Pairing with a strand and covering a helix on a siroheme-synthesis enzyme

The surface covered here has two parts: the exposed edge of a β-strand, lined with small and oily residues, and a neighbouring helix that mixes oily and charged side chains. A few loop residues, including a phenylalanine, frame the strand. The target is a precorrin-2 dehydrogenase/sirohydrochlorin ferrochelatase family protein from Eubacteriales, a family that works in making siroheme. The binder is a 68-residue minibinder. Structures and outcomes alike are computed: each effect is called from a structure prediction model's own score for the interface, and nothing has been measured in a lab.

Target sequence: MEKHFPLFISVEKKKVLVIGAGKVALRRISVLQDFGADITVIAKSVPGDQKERIECLHREGKINLMEREFRPADILTDYFMIIAASDDNDLNRNIVALGREKGIWVNSASCREDCDFYFPAIAAKDNIVVGIAGDGSDHRAVADLAAKVRREL
Starting binder sequence: SDDDKEGDFEVDLDGVTVHTNRRLPPEVKATVRTIVNLAKETAQGKLLRVAIRIEHRGKTRIATFTVQ

Predicted structure:
Amino acid sequence: MEKHFPLFISVEKKKVLVIGAGKVALRRISVLQDFGADITVIAKSVPGDQKERIECLHREGKINLMEREFRPADILTDYFMIIAASDDNDLNRNIVALGREKGIWVNSASCREDCDFYFPAIAAKDNIVVGIAGDGSDHRAVADLAAKVRREL
Amino acid sequence: SDDDKEGDFEVDLDGVTVHTNRRLPPEVKATVRTIVNLAKETAQGKLLRVAIRIEHRGKTRIATFTVQ
């Protein structure tokens, strides 16, 4: 049985690096942005179906966007977390290795073994935050509970 | 009050052991119980781990539980 210790941490004003701009990246960016993270996004290209959403976040000052290839020097030691969410599995593995070398918590969209933490489903309103996680076998149950909790809050 | 002391507490809510960092005042307990019951009916044999953070009267209350 995997042992995942549940924590509530503050990400407000913490620097987070996200590599990629696809659907997975955007879900994680949306959650982190809602909790006040200082997000930098590096993506070689922005998928057409995500382009309006990414550009809106950038115009609103909610992310720092760099439309270029990732470079190892992009991993600065003051990043709190790194999210490897590109569509290139080899790149994601490389980013994970580089981040871990600097002692930074990493999450990969392409490999569970490369995740130092998992993103929970979140239901939040006013003074209440609820985080929901499963064992990875059924994302539907997690999403269903989050939706039910959101309706009750 | 005693509800404001930080510690390691357990409370049984409808057959689910909930771990908390502070005792839960009645209105907080009611909210947690609602979420416990939603989790129980949603799980259907699937593992669900839930953590709840509630700010209440200037104190942070954390409640965690697992259902399957």

In the starting model, binder strand 3 (residues 48 to 55) lies along target residues 127 to 133, joined by backbone hydrogen bonds. Binder helix 1 covers the target helix: Ile35 and Leu38 touch Val149, and Glu41 forms a salt bridge with Lys148. Binder Ala51, Arg53 and Ile62 gather around target Phe8. Each variant below changes the current lead, which at first is this starting design.

What does I35R + E41L + I62E do, with two edits on helix 1 and one on strand 4?
Prediction: the variant is expected to reduce affinity sharply, and the lead stays. Ile35 had touched target Val149, Glu41 had paired with Lys148, and Ile62 had rested on Phe8. With the edits, the model no longer settles on a reliable placement, so no new contacts can be read. A likely reason is that charges now face oily residues at 35 and 62, though the three edits can't be separated.

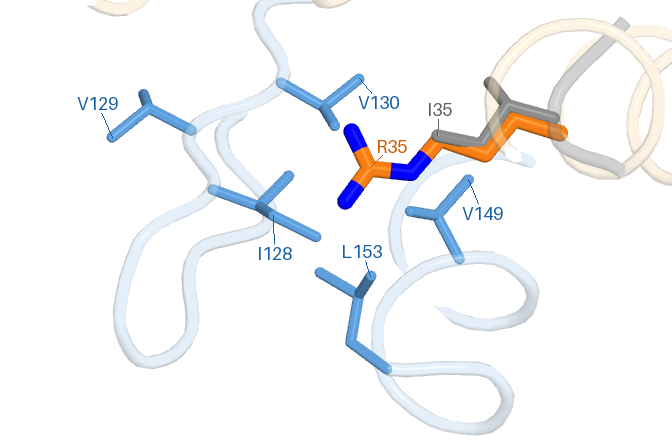
Close-up of I35R laid onto the earlier design's pose, with the old side chain gray, the new one orange, and target Ile128, Val129, Val130, Val149 and Leu153 blue. Each close-up shows one of several predicted models, with close polar atoms joined by dashes; the discussion ignores those that don't recur across predictions.

What does L48M + A51V do, both on strand 3?
Prediction: predicted binding is unchanged, and the lead stays. Met48 keeps Leu48's contacts with target Ala141, Val142 and Leu145. Val51 still touches Phe8, adds Pro6, and keeps its backbone bond with Gly131. One oily side chain replaces another at each position, which probably explains the small effect.

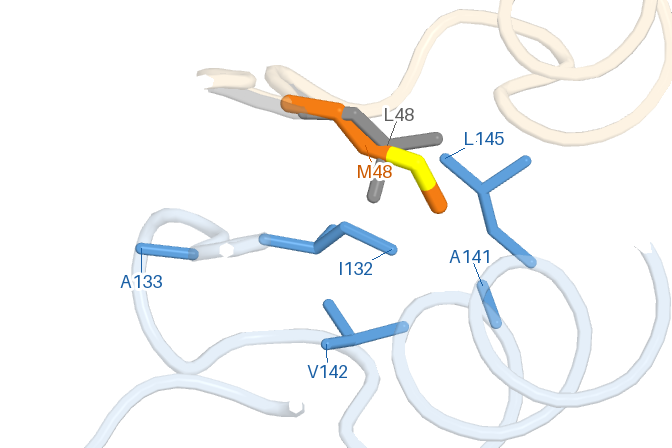
Close-up of L48M, with target Ile132, Ala133, Ala141, Val142 and Leu145 drawn.

What does K46A + E55G + I62F do, at a loop, the end of strand 3 and strand 4?
Prediction: the calculation sees no real difference, and the lead stays. Lys46 had a salt bridge with target Asp138 and touched Ala141; Ala46 keeps only a contact with Asp138. Gly55 holds the same hydrogen bonds to Asn127, because they come from the binder's backbone. Phe62 still rests on Phe8. The lost salt bridge seems to be worth little here, unless another edit offsets it.

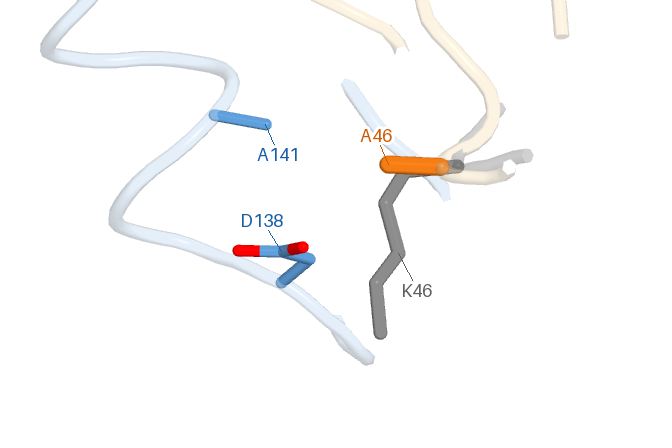
Close-up of K46A, with target Asp138 and Ala141 drawn.

What does L38K + L47Y + I54L do, on helix 1, the following loop and strand 3?
Prediction: affinity is expected to stay about level, and the lead stays. Leu38 had touched target Lys148, Val149 and Glu152; Lys38 gives up the first two and forms a salt bridge with Glu152. Tyr47 keeps Leu47's contact with Asp135 and adds Met1, while Leu54 still meets Ile128. At position 38, the new charge pairing may make up for the lost oily contact.

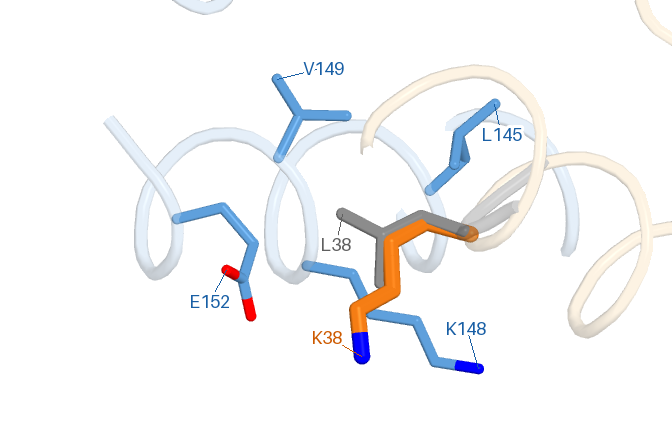
Close-up of L38K, with target Leu145, Lys148, Val149 and Glu152 drawn.

What does I35T + L48V + I52L do, on helix 1 and strand 3?
Prediction: the variant scores level with the current lead, which stays. Thr35 has only a faint touch on target Val149. Val48 loses Leu48's firm contacts and grazes Ile132, Ala133 and Leu145 instead, while Leu52 holds on to Val130. The contacts look thinner, yet the score doesn't fall, and they don't explain why.

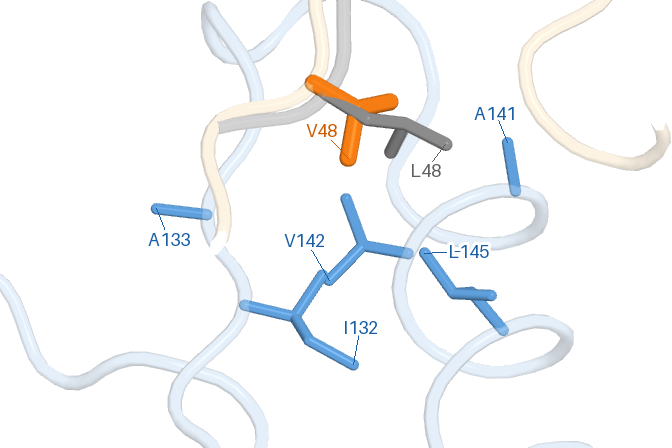
Close-up of L48V, with target Ile132, Ala133, Ala141, Val142 and Leu145 drawn.

What does R49F + E55D do, near the two ends of strand 3?
Prediction: predicted binding is unchanged, and the lead stays. Arg49 had met the target only through a backbone hydrogen bond with Ala133. Phe49 keeps that bond and adds a side-chain contact with Pro6. Asp55 keeps the backbone bonds to Asn127. The extra aromatic contact brings no visible gain.

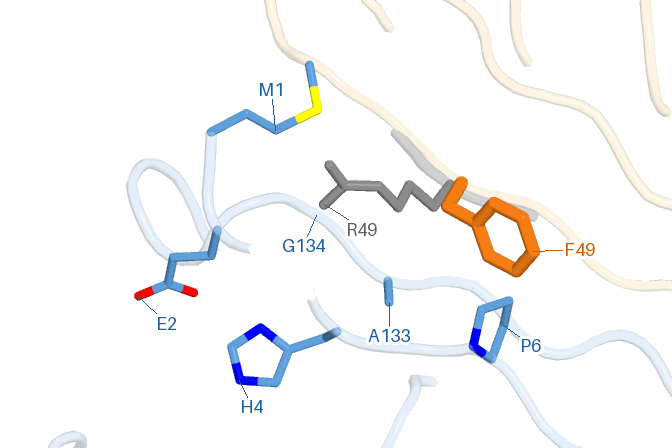
Close-up of R49F, with target Met1, Glu2, His4, Pro6, Ala133 and Gly134 drawn.

What does R49M + E55D do, at the same two positions?
Prediction: the variant is favored by the calculation, and both edits join the current lead. Met49 keeps the backbone bond with target Ala133, and its side chain now touches Glu2, Ala133 and Gly134. Asp55 bonds to Asn127 as before. The previous variant also carried E55D, so the difference between the two points to residue 49: methionine's slimmer, flexible side chain probably suits this spot better than phenylalanine's ring.

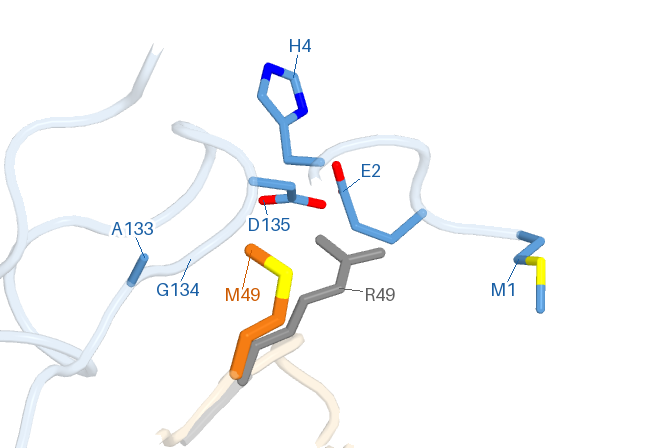
Close-up of R49M, with target Met1, Glu2, His4, Ala133, Gly134 and Asp135 drawn.

What does K46R + R53L do, at the loop and on strand 3?
Prediction: the score barely moves, and the lead stays. In this lead Lys46 only touches target Asp138; Arg46 forms a salt bridge with it and also reaches Ala141. Leu53 keeps Arg53's contact with Phe8 and its backbone bond with Val129. Elsewhere, Leu48 loses Leu145. Again, a salt bridge to Asp138 comes with no predicted gain.

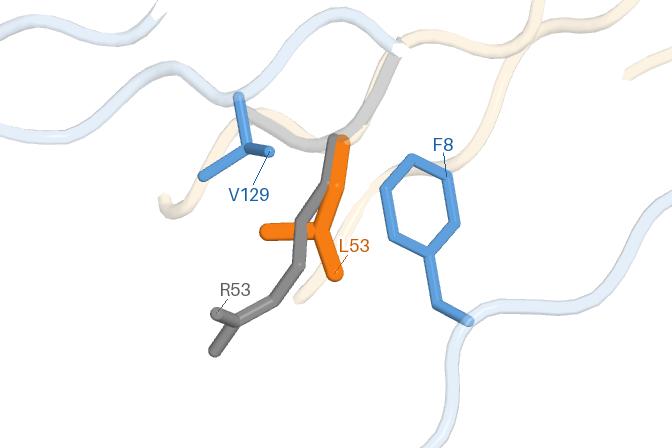
Close-up of R53L, with target Phe8 and Val129 drawn.

What does I52L + R53Q + T64Y do, on strands 3 and 4?
Prediction: the variant is disfavored by the calculation, and the lead stays. Leu52 still touches target Val130, and Gln53 keeps both Phe8 and the backbone bond with Val129. The visible change is at position 64, where Thr64 had touched Pro6 and Tyr64 has no steady target contact. That loss may contribute, perhaps because tyrosine is too large for the spot, but the edits came together.

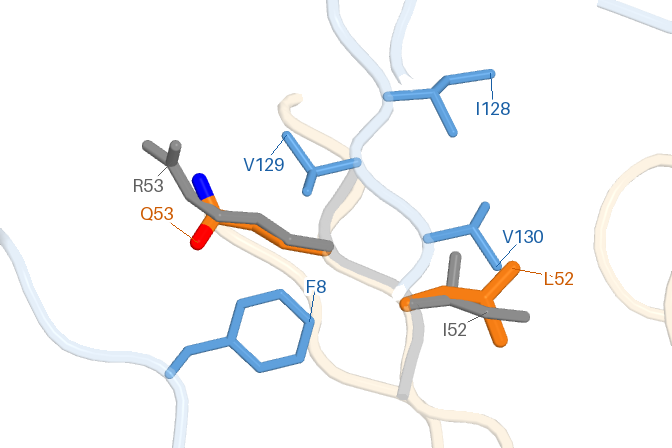
Close-up of R53Q and I52L, with target Phe8, Ile128, Val129 and Val130 drawn.

What does K5E + K46R do, at two loop positions?
Prediction: no change in affinity is expected, and the lead stays. Residue 5 has no steady target contact as either lysine or glutamate. Arg46 again gains a salt bridge with target Asp138 and a contact with Ala141. This fits the earlier results at position 46, where gaining or losing that charge pair leaves the score level.

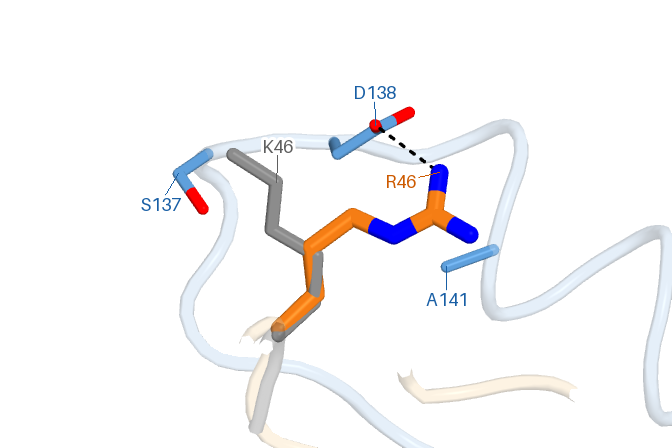
Close-up of K46R, with target Ser137, Asp138 and Ala141 drawn.

What does I35A + L38V do, both on helix 1?
Prediction: predicted binding is unchanged, and the lead stays. Ala35 is too short to keep Ile35's contact with target Val149. Val38 touches Leu145 and Lys148, where Leu38 had met Lys148, Val149 and Glu152. Thr42 also loses Ala141. This part of the helix seems to tolerate smaller side chains.

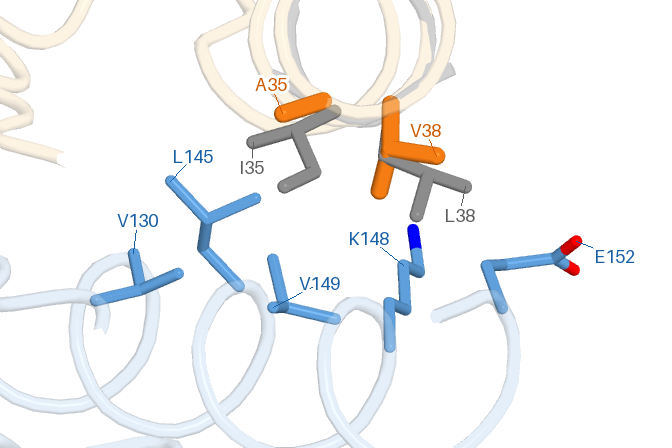
Close-up of L38V and I35A, with target Val130, Leu145, Lys148, Val149 and Glu152 drawn.

What does L47V + I52V + I54L do, at the loop and along strand 3?
Prediction: the calculation rates the variant level with the lead, which stays. Each new residue keeps its old partner: Val47 on target Asp135, Val52 on Val130 and Leu54 on Ile128. Only Ile35's contact with Val149 drops out. Swapping similar oily side chains probably changes little about the surface they offer.

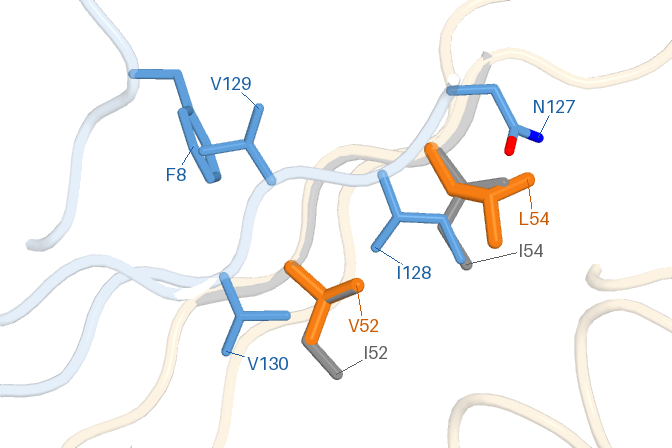
Close-up of I52V and I54L, with target Phe8, Asn127, Ile128, Val129 and Val130 drawn.

What does L48W + V50I + I52F do, all on strand 3?
Prediction: the variant is expected to reduce affinity, and the lead stays. Trp48 keeps target Ala141, Val142 and Leu145 and adds Gly134, Ile50 meets Ile132, Phe52 stays on Val130, and Met49 gains Pro6. Meanwhile, on helix 1, Ala39 loses Leu145 and Thr42 loses Ala141 and Asp144. The added bulk may crowd the interface, costing the helix its contacts.

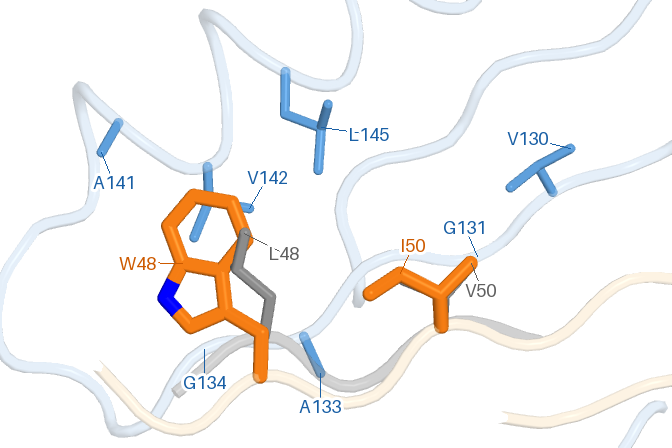
Close-up of L48W and V50I, with target Val130, Gly131, Ala133, Gly134, Ala141, Val142 and Leu145 drawn.

What does L48A + M49Q + I52R do, again on strand 3?
Prediction: the variant is strongly disfavored by the calculation, and the lead stays. Leu48 had covered target Ala141, Val142 and Leu145, Met49 had touched Glu2, Ala133 and Gly134, and Ile52 had met Val130. The model now finds no dependable placement. Losing oily surface at all three positions is a plausible cause, with the share of each unknown.

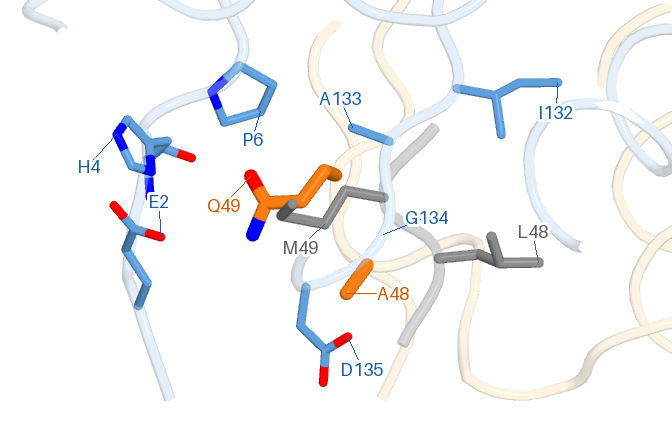
Close-up of M49Q and L48A, with target Glu2, His4, Pro6, Ile132, Ala133, Gly134 and Asp135 drawn.

What does K5E + D8N + R53L do, at two loop positions and on strand 3?
Prediction: predicted binding is improved, and all three edits join the current lead. Neither Glu5 nor Asn8 has a steady target contact, like the residues they replace. Leu53 keeps Arg53's contact with target Phe8 and the backbone bond with Val129. These contacts don't explain the gain. K5E and R53L each appeared earlier beside K46R without a change, so no single edit can take the credit.

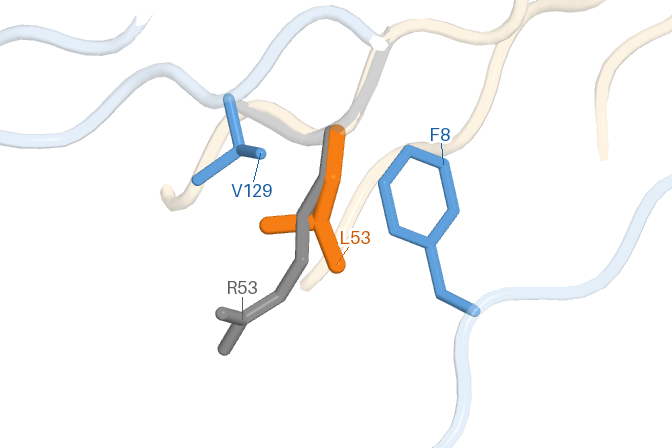
Close-up of R53L, with target Phe8 and Val129 drawn.

What does L48M + I62Q do, on strands 3 and 4?
Prediction: affinity is expected to drop, and the lead stays. Met48 touches target Ala141 and Leu145, where Leu48 now meets Ala141 and Val142. Gln62 still touches Phe8, and Thr42 loses Ala141. Met48 was tolerated earlier beside A51V, so a polar side chain against Phe8 is the likelier problem, though this isn't isolated.

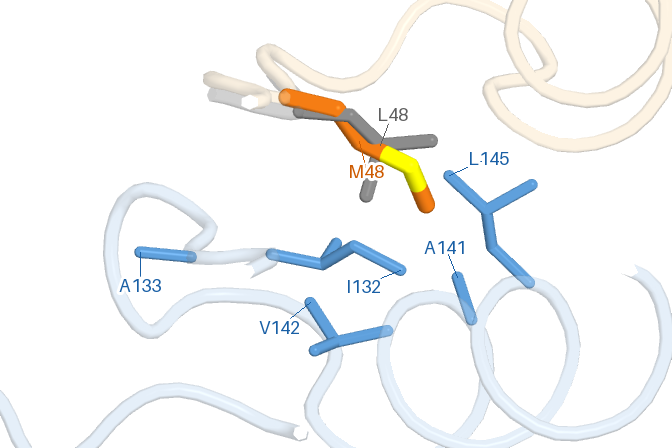
Close-up of L48M, with target Ile132, Ala133, Ala141, Val142 and Leu145 drawn.

What does M49E + L53R do, two positions on strand 3?
Prediction: the variant is disfavored by the calculation, and the lead stays. In this lead Met49 touches target Glu2, Tyr118, Ala133 and Gly134; Glu49 keeps only the backbone bond with Ala133. Arg53 keeps both of Leu53's contacts. Glutamate's negative charge near Glu2 is a plausible drawback, although L53R may contribute.

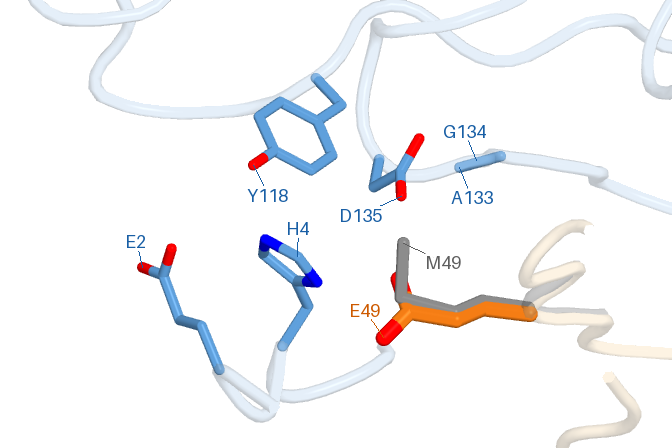
Close-up of M49E, with target Glu2, His4, Tyr118, Ala133, Gly134 and Asp135 drawn.

What does L48E + A51I + L53I do, all on strand 3?
Prediction: a large loss of affinity is expected, and the lead stays. Glu48 leaves target Ala141 and Val142 for Gly134 and Asp135, with a new backbone bond to Ala133. Lys46 swaps Asp138 for a backbone bond with Asp135, Ile35 gains Val130, and Thr34 and Thr42 lose Glu152 and Ala141. Ile51 and Ile53 keep their partners. A charged side chain probably suits the oily patch at 48 poorly.

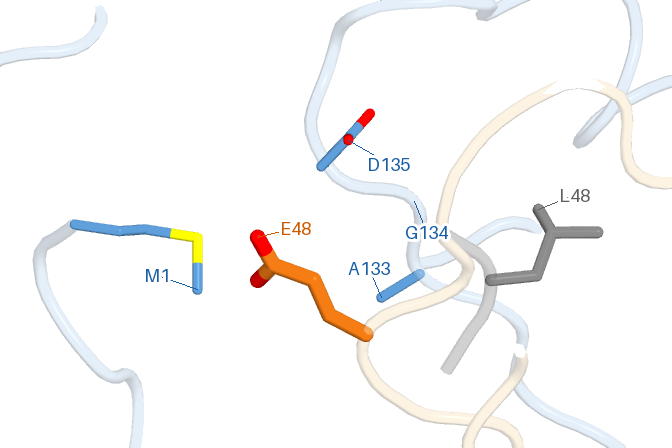
Close-up of L48E, with the old binder laid onto the new pose and target Met1, Ala133, Gly134 and Asp135 drawn.

What does L38K + L48Q + I62L do, on helix 1 and strands 3 and 4?
Prediction: predicted binding is reduced, and the lead stays. Lys38 again pairs with target Glu152, and Leu62 stays on Phe8. Gln48, like Glu48, moves from Ala141 and Val142 to Gly134 and Asp135. Met49 loses Glu2 and Tyr118 but gains Pro6. L38K was level in an earlier variant, so polar Gln48 is the leading suspect, not a proven cause.

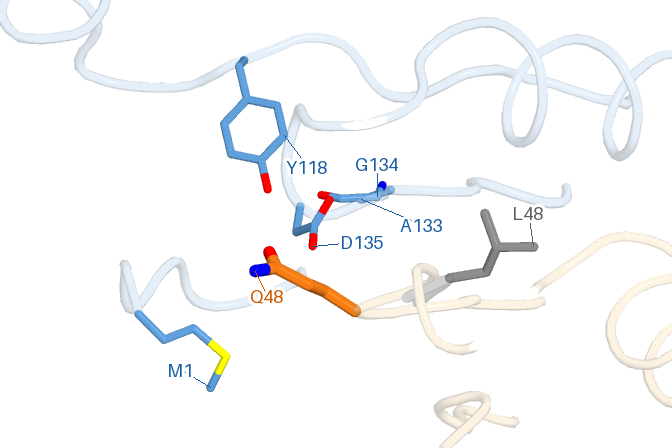
Close-up of L48Q, with the old binder laid onto the new pose and target Met1, Tyr118, Ala133, Gly134 and Asp135 drawn.

The overall best is therefore the lead carrying K5E + D8N + R49M + R53L + E55D, which is predicted to bind far better than the starting design.

Final binder sequence: SDDDEEGNFEVDLDGVTVHTNRRLPPEVKATVRTIVNLAKETAQGKLLMVAILIDHRGKTRIATFTVQ

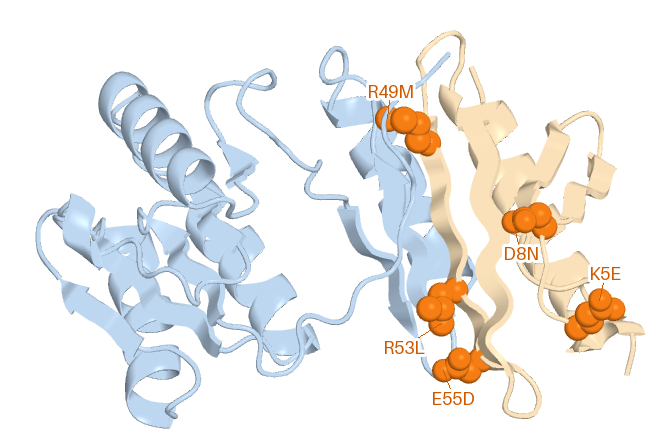
The whole final complex, with the target pale blue, the binder pale orange, and side chains that differ from the start shown as orange spheres.

What does this target want from a binder? The predictions favor a strand laid along target residues 127 to 133, with side chains matched to what each one faces. Position 48, over Ala141 and Val142, favors a mid-sized oily residue: leucine, methionine and valine all appear in level variants, while alanine, tryptophan, glutamine and glutamate appear only in losing ones. Position 49 has the clearest single lesson, favoring methionine over phenylalanine near Glu2 and Gly134; glutamine and glutamate there both come with losses.

Position 52, on Val130, accepts isoleucine, valine or leucine, while phenylalanine and arginine occur only in weaker variants. Position 62, against Phe8, is best kept oily, since both polar replacements accompany losses. Leucine at 53 belongs to the best design, but its own contribution is unresolved. At 55, the backbone makes the bonds to Asn127, so the side chain seems to matter less.

The helix is more forgiving at 35 and 38, where smaller residues are tolerated, as is Lys38 facing Glu152. Arginine at 35 is a risk, though it was only seen with other edits. A salt bridge from position 46 to Asp138 looks optional. Above all, the predictions advise against placing charge or excess bulk where the strand meets the target's oily surface.